A phenylalanine on a loop, just past a strand bearing two arginines and a methionine, is the landmark of this site on a TfoX/Sxy family protein from Pseudomonadota.

The target sequence is: MLVSVDYLAYVIEQLASLGHVSSRRMFGGVGLYADGLFFAILDGDSLYFKTDASNRGDYEQRGSKPFCPFPDKPTMVMNYHDVPADLLDEADELCCWARKSVAVAWAASKKKSATPRRKKSTPAVPSKKVSKKVSKKRLKRS

The starting design, a 73-residue helical minibinder, is: MLSLDEFFDMLADPRPPRELFRLLVRDYERIVRGKGISEQEIEQFRSQVELFLEEYPEYQEKFRRAKRRIRSQ

Here is the predicted structure of the unmutated complex.
């Protein structure tokens, strides 16, 4: 959906304390980037921030909905959540939530560009033997 | 196959769309050849195609041609 110039400008103004935020038109809306990390979507009059398990609870407690790009497919949602409208006017708190989303984007980018520790020379971790050797030895000392 | 979130993030990345297009063609071929692809994966693939073609409508003809080529093999 179209994003007005005034709305985009206001959102960027409210996010000024993040430092450099750039925008790019995409998917009929606008994507926001901090230091090249995609962390937010503007779609019509709505603002969505990137989420994962680390910050999703904050949104769910507010009743925020996940971004659904396909109206006819309501179960096809993205890990971006609707920013509560009252936060938009609270620049310091908005930026607090935005920084968490930038951190989510950074963590996601490290998974793509970094090879995980290769386990090719290491078998599956045999963690079970440690937990089985419990502890009834702690009877007494003398 | 990329998850929908991974695919969306790659669409947002300022890079040539050619890599994503090649992934879509490869995944289409896997679906056509019936390599144990679930109904959920097929639906996910269709959603990825819809996102990609919404952003890059000029690839619609290229994708149609690639599909025809794969089905003729």
């Amino acid at each position: 959906m179209l994003v007005s110039v005034d709305y985009l400008a206001y959102v960027i103004e409210q996010l000024a304390s993040l430092g450099h935020v750039s925008s790019r038109r995409m998917f009929g809306g606008v994507g926001l980037y901090a230091d090249g990390l995609f962390f937010a979507i503007l779609d019509g009059d709505s603002l969505y921030f990137k989420t994962d398990a680390s910050n999703r609870g904050d949104y769910e407690q507010r009743g925020s909905k996940p971004f659904c790009p396909f109206p006819d497919k309501p179960t096809m949602v993205m890990n971006y959540h609707d920013v509560p409208a009252d936060l938009l006017d609270e620049a310091d708190e908005l930026c607090c939530w935005a920084r968490k989303s930038v951190a989510v984007a950074w963590a996601a980018s490290k998974k793509k560009s970094a090879t995980p520790r290769r386990k090719k020379s290491t078998p599956a971790v045999p963690s079970k033997k440690v937990s089985k050797k419990v502890s009834k030895k702690r009877l007494k000392r003398s | 196959m990329l998850s929908l979130d991974e695919f969306f993030d790659m669409l947002a990345d300022p890079r040539p769309p050619r890599e994503l297009f090649r992934l879509l063609v490869r995944d289409y071929e896997r679906i056509v050849r019936g390599k144990g692809i679930s109904e959920q994966e097929i639906e996910q693939f269709r959603s990825q195609v819809e996102l990609f073609l919404e952003e890059y409508p000029e690839y619609q003809e290229k994708f149609r041609r690639a599909k025809r080529r794969i089905r003729s093999q």

The binder's first helix lies against that phenylalanine, target F27, and nearby hydrophobic side chains, while its third helix reaches target F70 and M76. Each round alters the working design, the best binder so far. All structures and outcomes here are computed predictions, untested by experiment.

Round 1 makes the changes E43P+E54S in the third helix, where E43 rests on target M76 and E54 grazes target F27. The predicted outcome for binding is essentially no change. The binder shifts and neither new residue keeps a steady contact, suggesting that these glutamates contribute little here. The starting design stays.

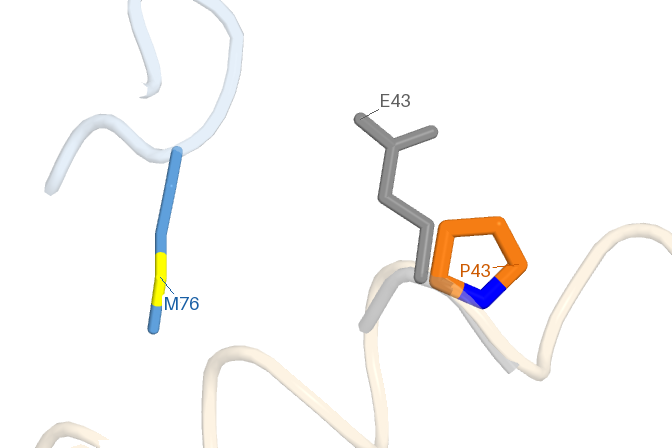
E43P beside target M76, with the old side chain gray, the new one orange and the target's residues blue. Throughout, dashed lines are the polar contacts of just the one model drawn; a bond that most other predictions lack is treated as absent in the text.

Round 2 tries E54K+E55K. Binder E54 skims target F27, while E55 lies against M26 and F27 and hydrogen-bonds to the F27 backbone. The pair is binding-neutral in the model and is not kept. K54 now leans on the ring while K55 loses the hydrogen bond, so gain and loss may cancel.

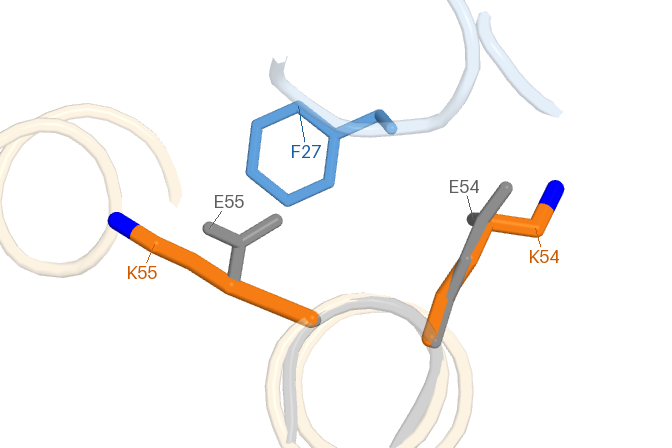
E54K+E55K near target F27, with the old binder laid onto the new pose.

Round 3 brings F8M+A12E+E54L. In the first helix, F8 sits among target F27, F38, I41, M78 and Y80, and A12 meets target F38 while its backbone bonds to R24 and Y33; binder E54 grazes F27. Put simply, this binder is predicted to stick far less tightly, and it is dropped. No reliable bound arrangement emerges. Losing the ring or forcing a charge against F38 could each be responsible.

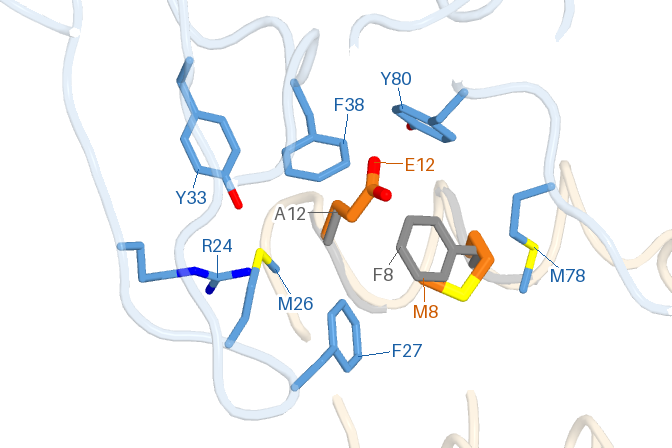
F8M+A12E laid onto the earlier pose, among target R24, F27, Y33, F38, M78 and Y80.

Round 4 tests F8V+L11Y+S47D. Binder F8 occupies its hydrophobic cluster, L11 touches target F27, and S47 meets target F70 and hydrogen-bonds to K73. Relative to the working design, the modelled association weakens greatly, and the variant is discarded. It cannot be placed with confidence. Valine may be too small to replace phenylalanine, though the other changes could contribute.

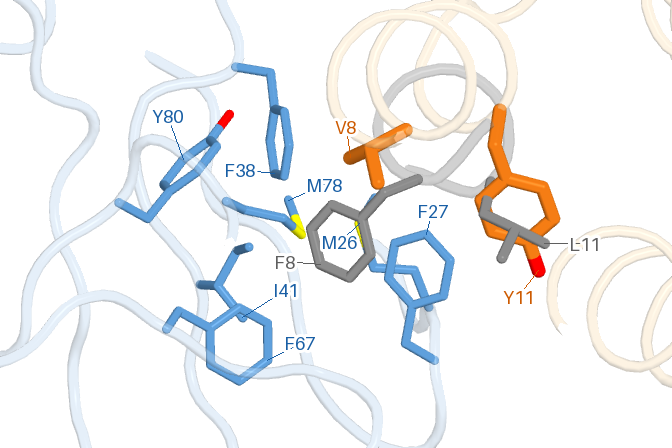
F8V+L11Y with target M26, F27, F38, I41, M78 and Y80.

Round 5 introduces Q44L+S47L, where Q44 brushes target M76 and S47 engages target F70 and K73. Predicted binding is about the same, so neither is retained. L44 remains marginal, while L47 touches all three target residues; its added nonpolar contact may merely repay the lost hydrogen bond.

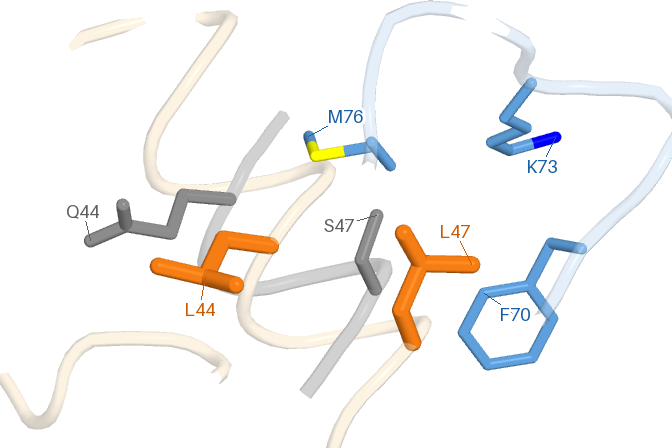
Q44L+S47L beside target F70, K73 and M76.

Round 6 applies F8R+M10W+E50V+E54R. Binder F8 fills the cluster, M10 and E54 lightly touch target K112 and F27 respectively, and E50 meets target F70 and pairs with K73. The computed outcome is a steep decline, and the set is rejected. No dependable pose remains. Burying arginine among hydrophobic groups is a plausible cause, although it is not isolated.

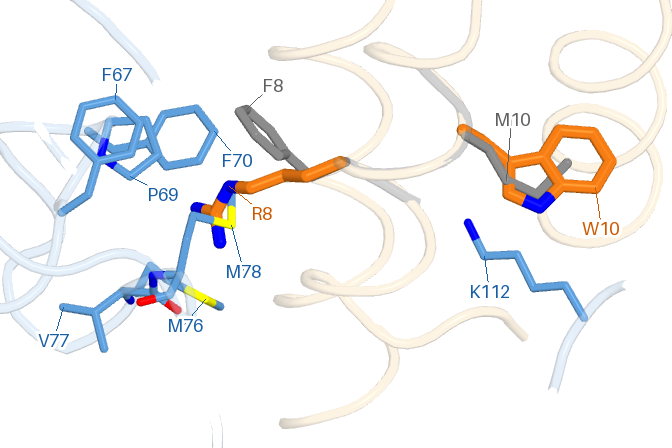
F8R+M10W laid onto the earlier pose, with target F70, M76, M78 and K112.

Round 7 tries M10Y+P16S. M10 only brushes target K112, and P16, in a loop, has no steady partner. The pair is a predicted gain for binding and enters the working design. Y10 settles against K112, while binder F8 slides from target F38, I41 and Y80 toward P69. A firmer hold on the lysine may help, but so may the altered loop.

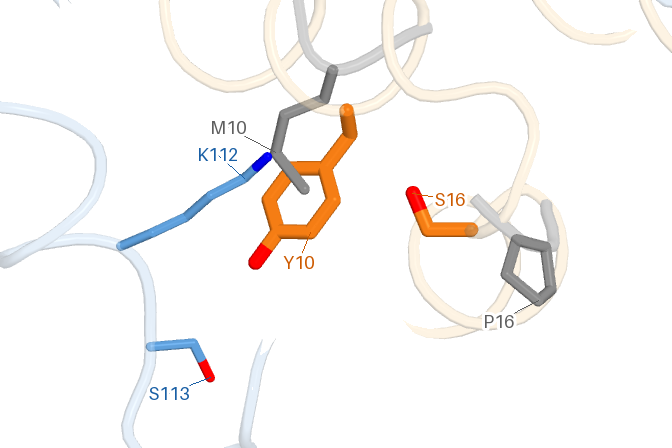
M10Y+P16S with target K112 and S113, the old binder laid onto the new pose.

Round 8 combines D5N+Q40Y+L51M+E55Q. D5 touches target M78 and hydrogen-bonds to N79, Q40 grazes target M76, L51 contacts target F27 and F70, and E55 bonds to the F27 backbone. This binder is expected to stick more tightly, and all four changes carry forward. N5 keeps a bond to the N79 backbone, Y40 rests on M76, M51 retains both rings, and binder F8 regains F38 and I41. Q55 meets target M26 and bonds to the backbones of both R25 and F27, plausibly because an amide can donate as well as accept hydrogen bonds. The credit cannot be divided.

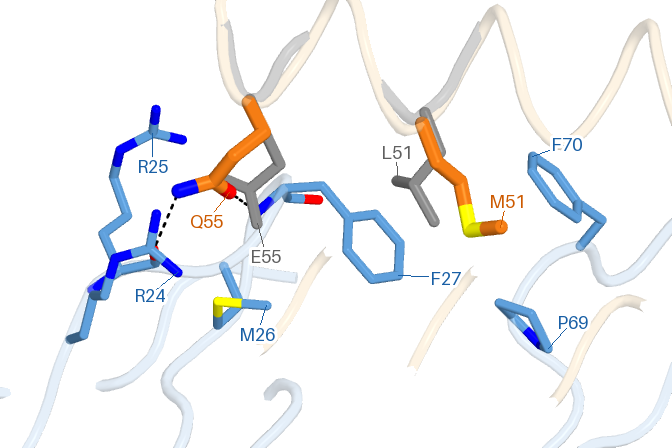
L51M+E55Q with target R25, M26, F27 and F70, the old binder laid onto the new pose.

Round 9 makes R22V+I31K+S72V, at positions in the second and fourth helices with no lasting target contact. The modelled association is essentially unaltered, and the working design stands. Although the pose moves, the new residues also find no partner, which probably explains the result.

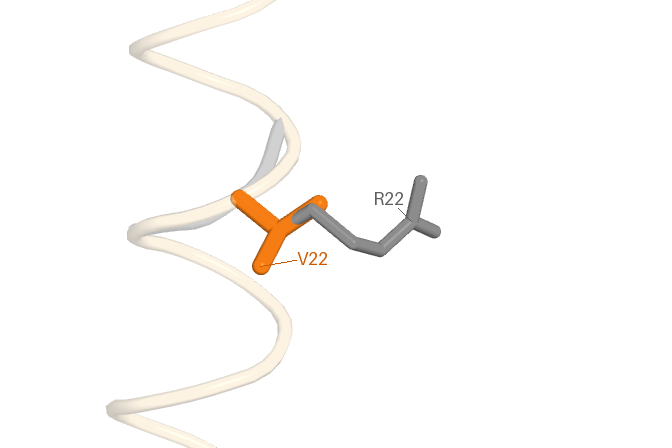
R22V, with the old binder laid onto the new pose and no target residue near enough to draw.

Round 10 tests N5D+I31Q+R71F. Only N5 engages the target, at N79. Predicted binding is weaker, and the changes are set aside. D5 actually adds a hydrogen bond to N79, but binder F8 leaves target F38, I41 and Y80. That loss may outweigh the bond, though the same departure accompanies a gain in round 7, so contacts alone do not settle the cause.

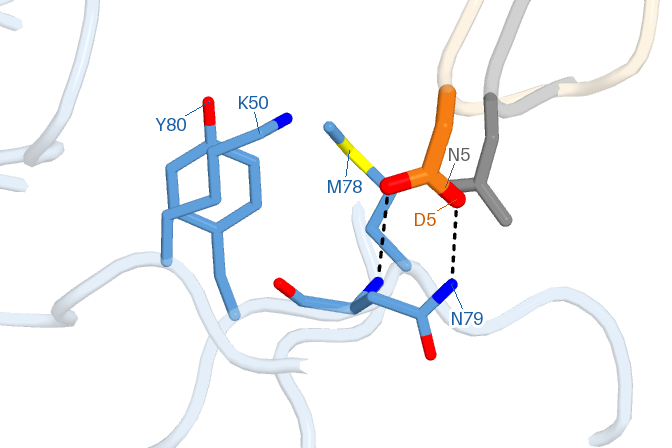
N5D among target K50, M78, N79 and Y80.

Round 11 brings Y10E+Y40V, replacing tyrosines that rest on target K112 and M76 respectively. The predicted outcome is no real change, and both tyrosines stay. E10 forms a salt bridge with K112, while V40 loses hold of M76. Lysine offers both a hydrocarbon stem and a charged tip, so either a ring or an acid may suit it.

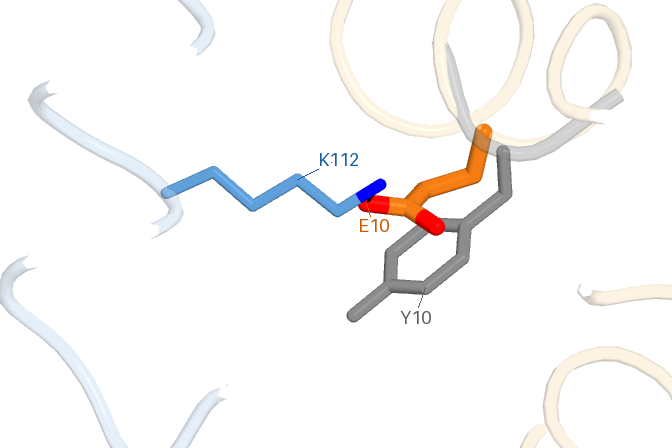
Y10E beside target K112.

Round 12 introduces A12Y+E50D+Q73E. A12 touches target F38 and bonds through its backbone to Y33, E50 skims target F70, and binder Q73 has no stable partner. The combination is a large predicted loss and is dropped. Y12 keeps alanine's contacts and adds target M26, but binder F8 loses M26, F27 and F38; D50 and E73 hold nothing steadily. The bulky tyrosine may be displacing F8.

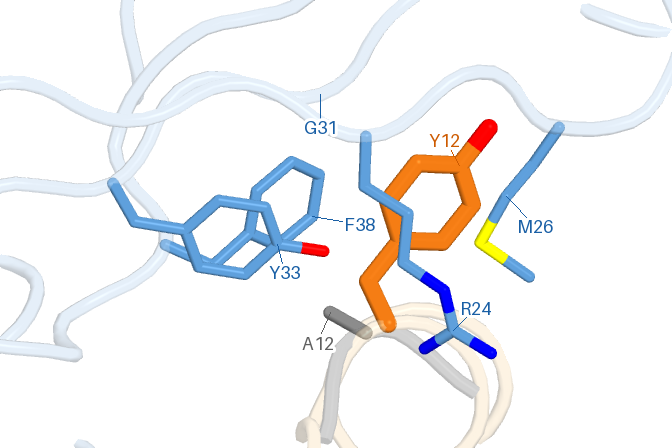
A12Y among target R24, M26, G31, Y33 and F38.

Round 13 applies I37V+M51L+Q55E. I37 lies off the interface, M51 meets target F27 and F70, and Q55 touches target M26 and bonds to the R25 and F27 backbones. This binder is predicted to stick less tightly and is not kept. L51 retains only F70, and E55 loses the R25 bond despite gaining a salt bridge to target R24. Together with round 8, this suggests that M51, Q55 or both are useful.

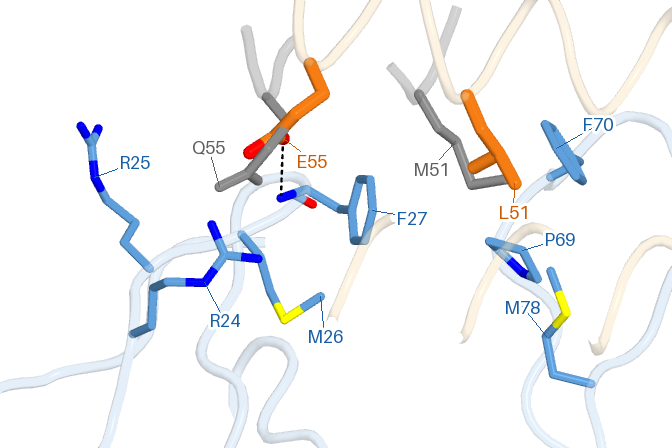
M51L+Q55E with target R24, R25, M26, F27 and F70.

Round 14 tries L11R+A12I+E19L+R71Q. L11 and A12 rest on target M26 and F38, their backbones bonding to target R24 and Y33, while binder E19 and R71 lack steady partners. The modelled association weakens sharply, leaving the working design in place. No trustworthy pose results. As with glutamate and tyrosine, a residue larger than alanine may not fit at position 12, though the new charge at 11 is also suspect.

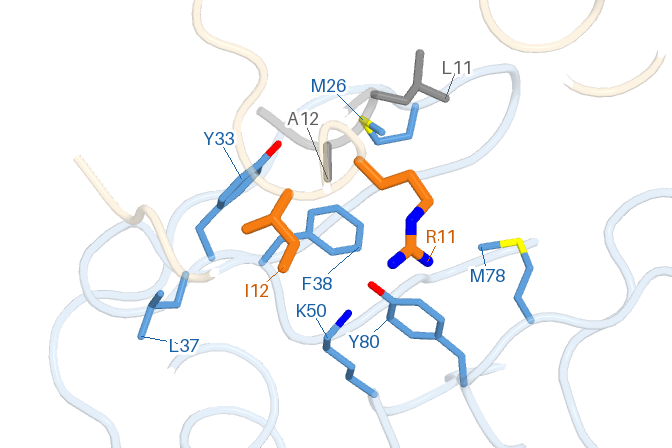
L11R+A12I laid onto the earlier pose, near target M26, Y33, F38 and Y80.

Round 15 makes L23F+R26E+S47A. L23 and R26, in the second helix, have no steady target contact, while S47 meets target F70 and bonds to K73. Predicted binding is stronger, and this becomes the working design. F23 lies along target P116, R117 and R118, E26 forms a salt bridge with R118, and A47 touches target F70 and M76. Binder E6 also pairs with target K119. An aromatic face and a charge reversal probably help recruit this basic stretch, although no change is tested alone.

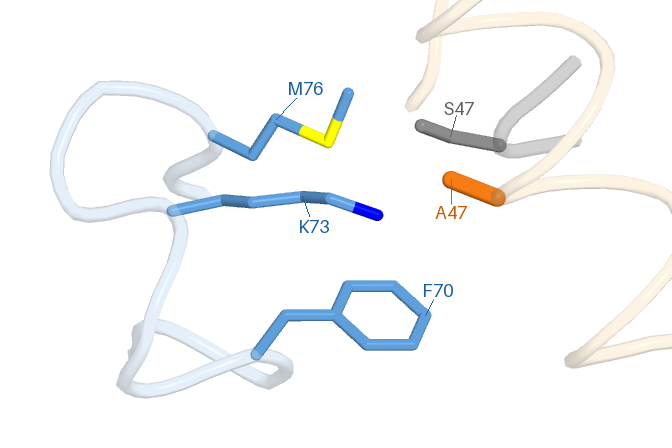
S47A beside target F70, K73 and M76.

Round 16 tests E26R+E54K+R71E. E26 pairs with target R118, E54 leans on target F27, and R71 is off the interface. The computed outcome is a large decline, and the variant is discarded. K54 still touches F27 and E71 finds no partner, but R26 loses the salt bridge, and binder E6 and Y10 release target K119 and T115. Since E54K is tolerated in round 2, repulsion between R26 and the basic stretch is the likelier cause.

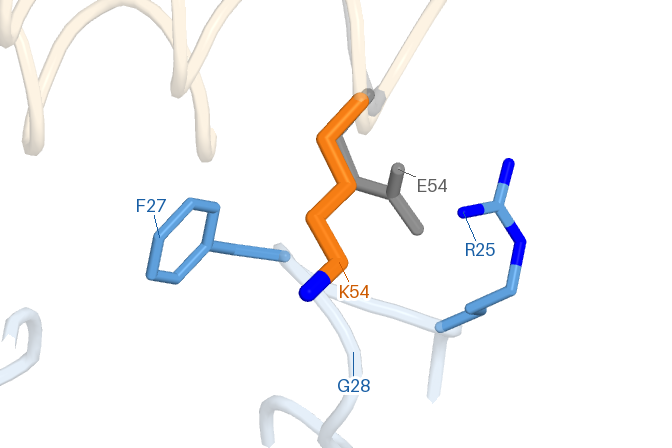
E54K near target R25, F27 and G28.

The best design carries D5N+M10Y+P16S+L23F+R26E+Q40Y+S47A+L51M+E55Q and is predicted to bind far better than the start, with a confidently modelled interface.

Its sequence is: MLSLNEFFDYLADPRSPRELFRFLVEDYERIVRGKGISEYEIEQFRAQVEMFLEQYPEYQEKFRRAKRRIRSQ

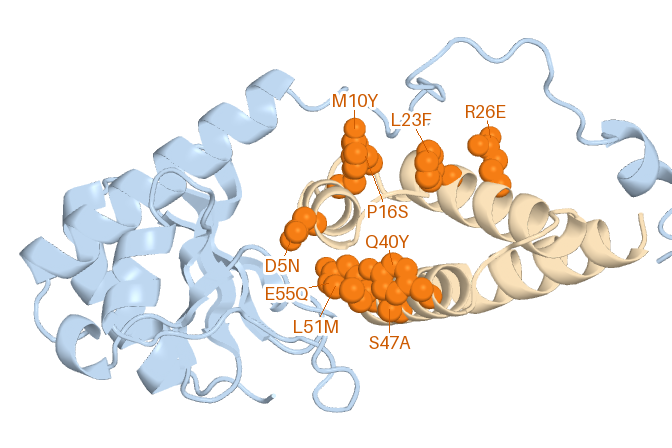
The whole final complex, with the target pale blue, the binder pale orange and side chains that differ from the start as orange spheres.

The predictions favor a first helix that sets phenylalanine at position 8 among target M26, F38, I41, M78 and Y80, with leucine at 11 and a small alanine at 12, whose backbone bonds to target R24 and Y33. Around this core, binder N5 bonds to target N79, D9 pairs with target K50, and Y10 follows the target from K112 to P116. On the third helix, they favor methionine at 51 against target F27 and F70, together with an amide at 55 for the target's backbone. For the basic stretch around target R118 and K119, they favor an aromatic residue at 23 and acids at 6, 26 and 27.

The changes to avoid, each seen only in combination, are replacing F8, enlarging A12, and restoring a positive charge at binder position 26. Extra contacts alone are a poor guide, since a new hydrogen bond or salt bridge can accompany weaker predicted binding when packing is lost elsewhere.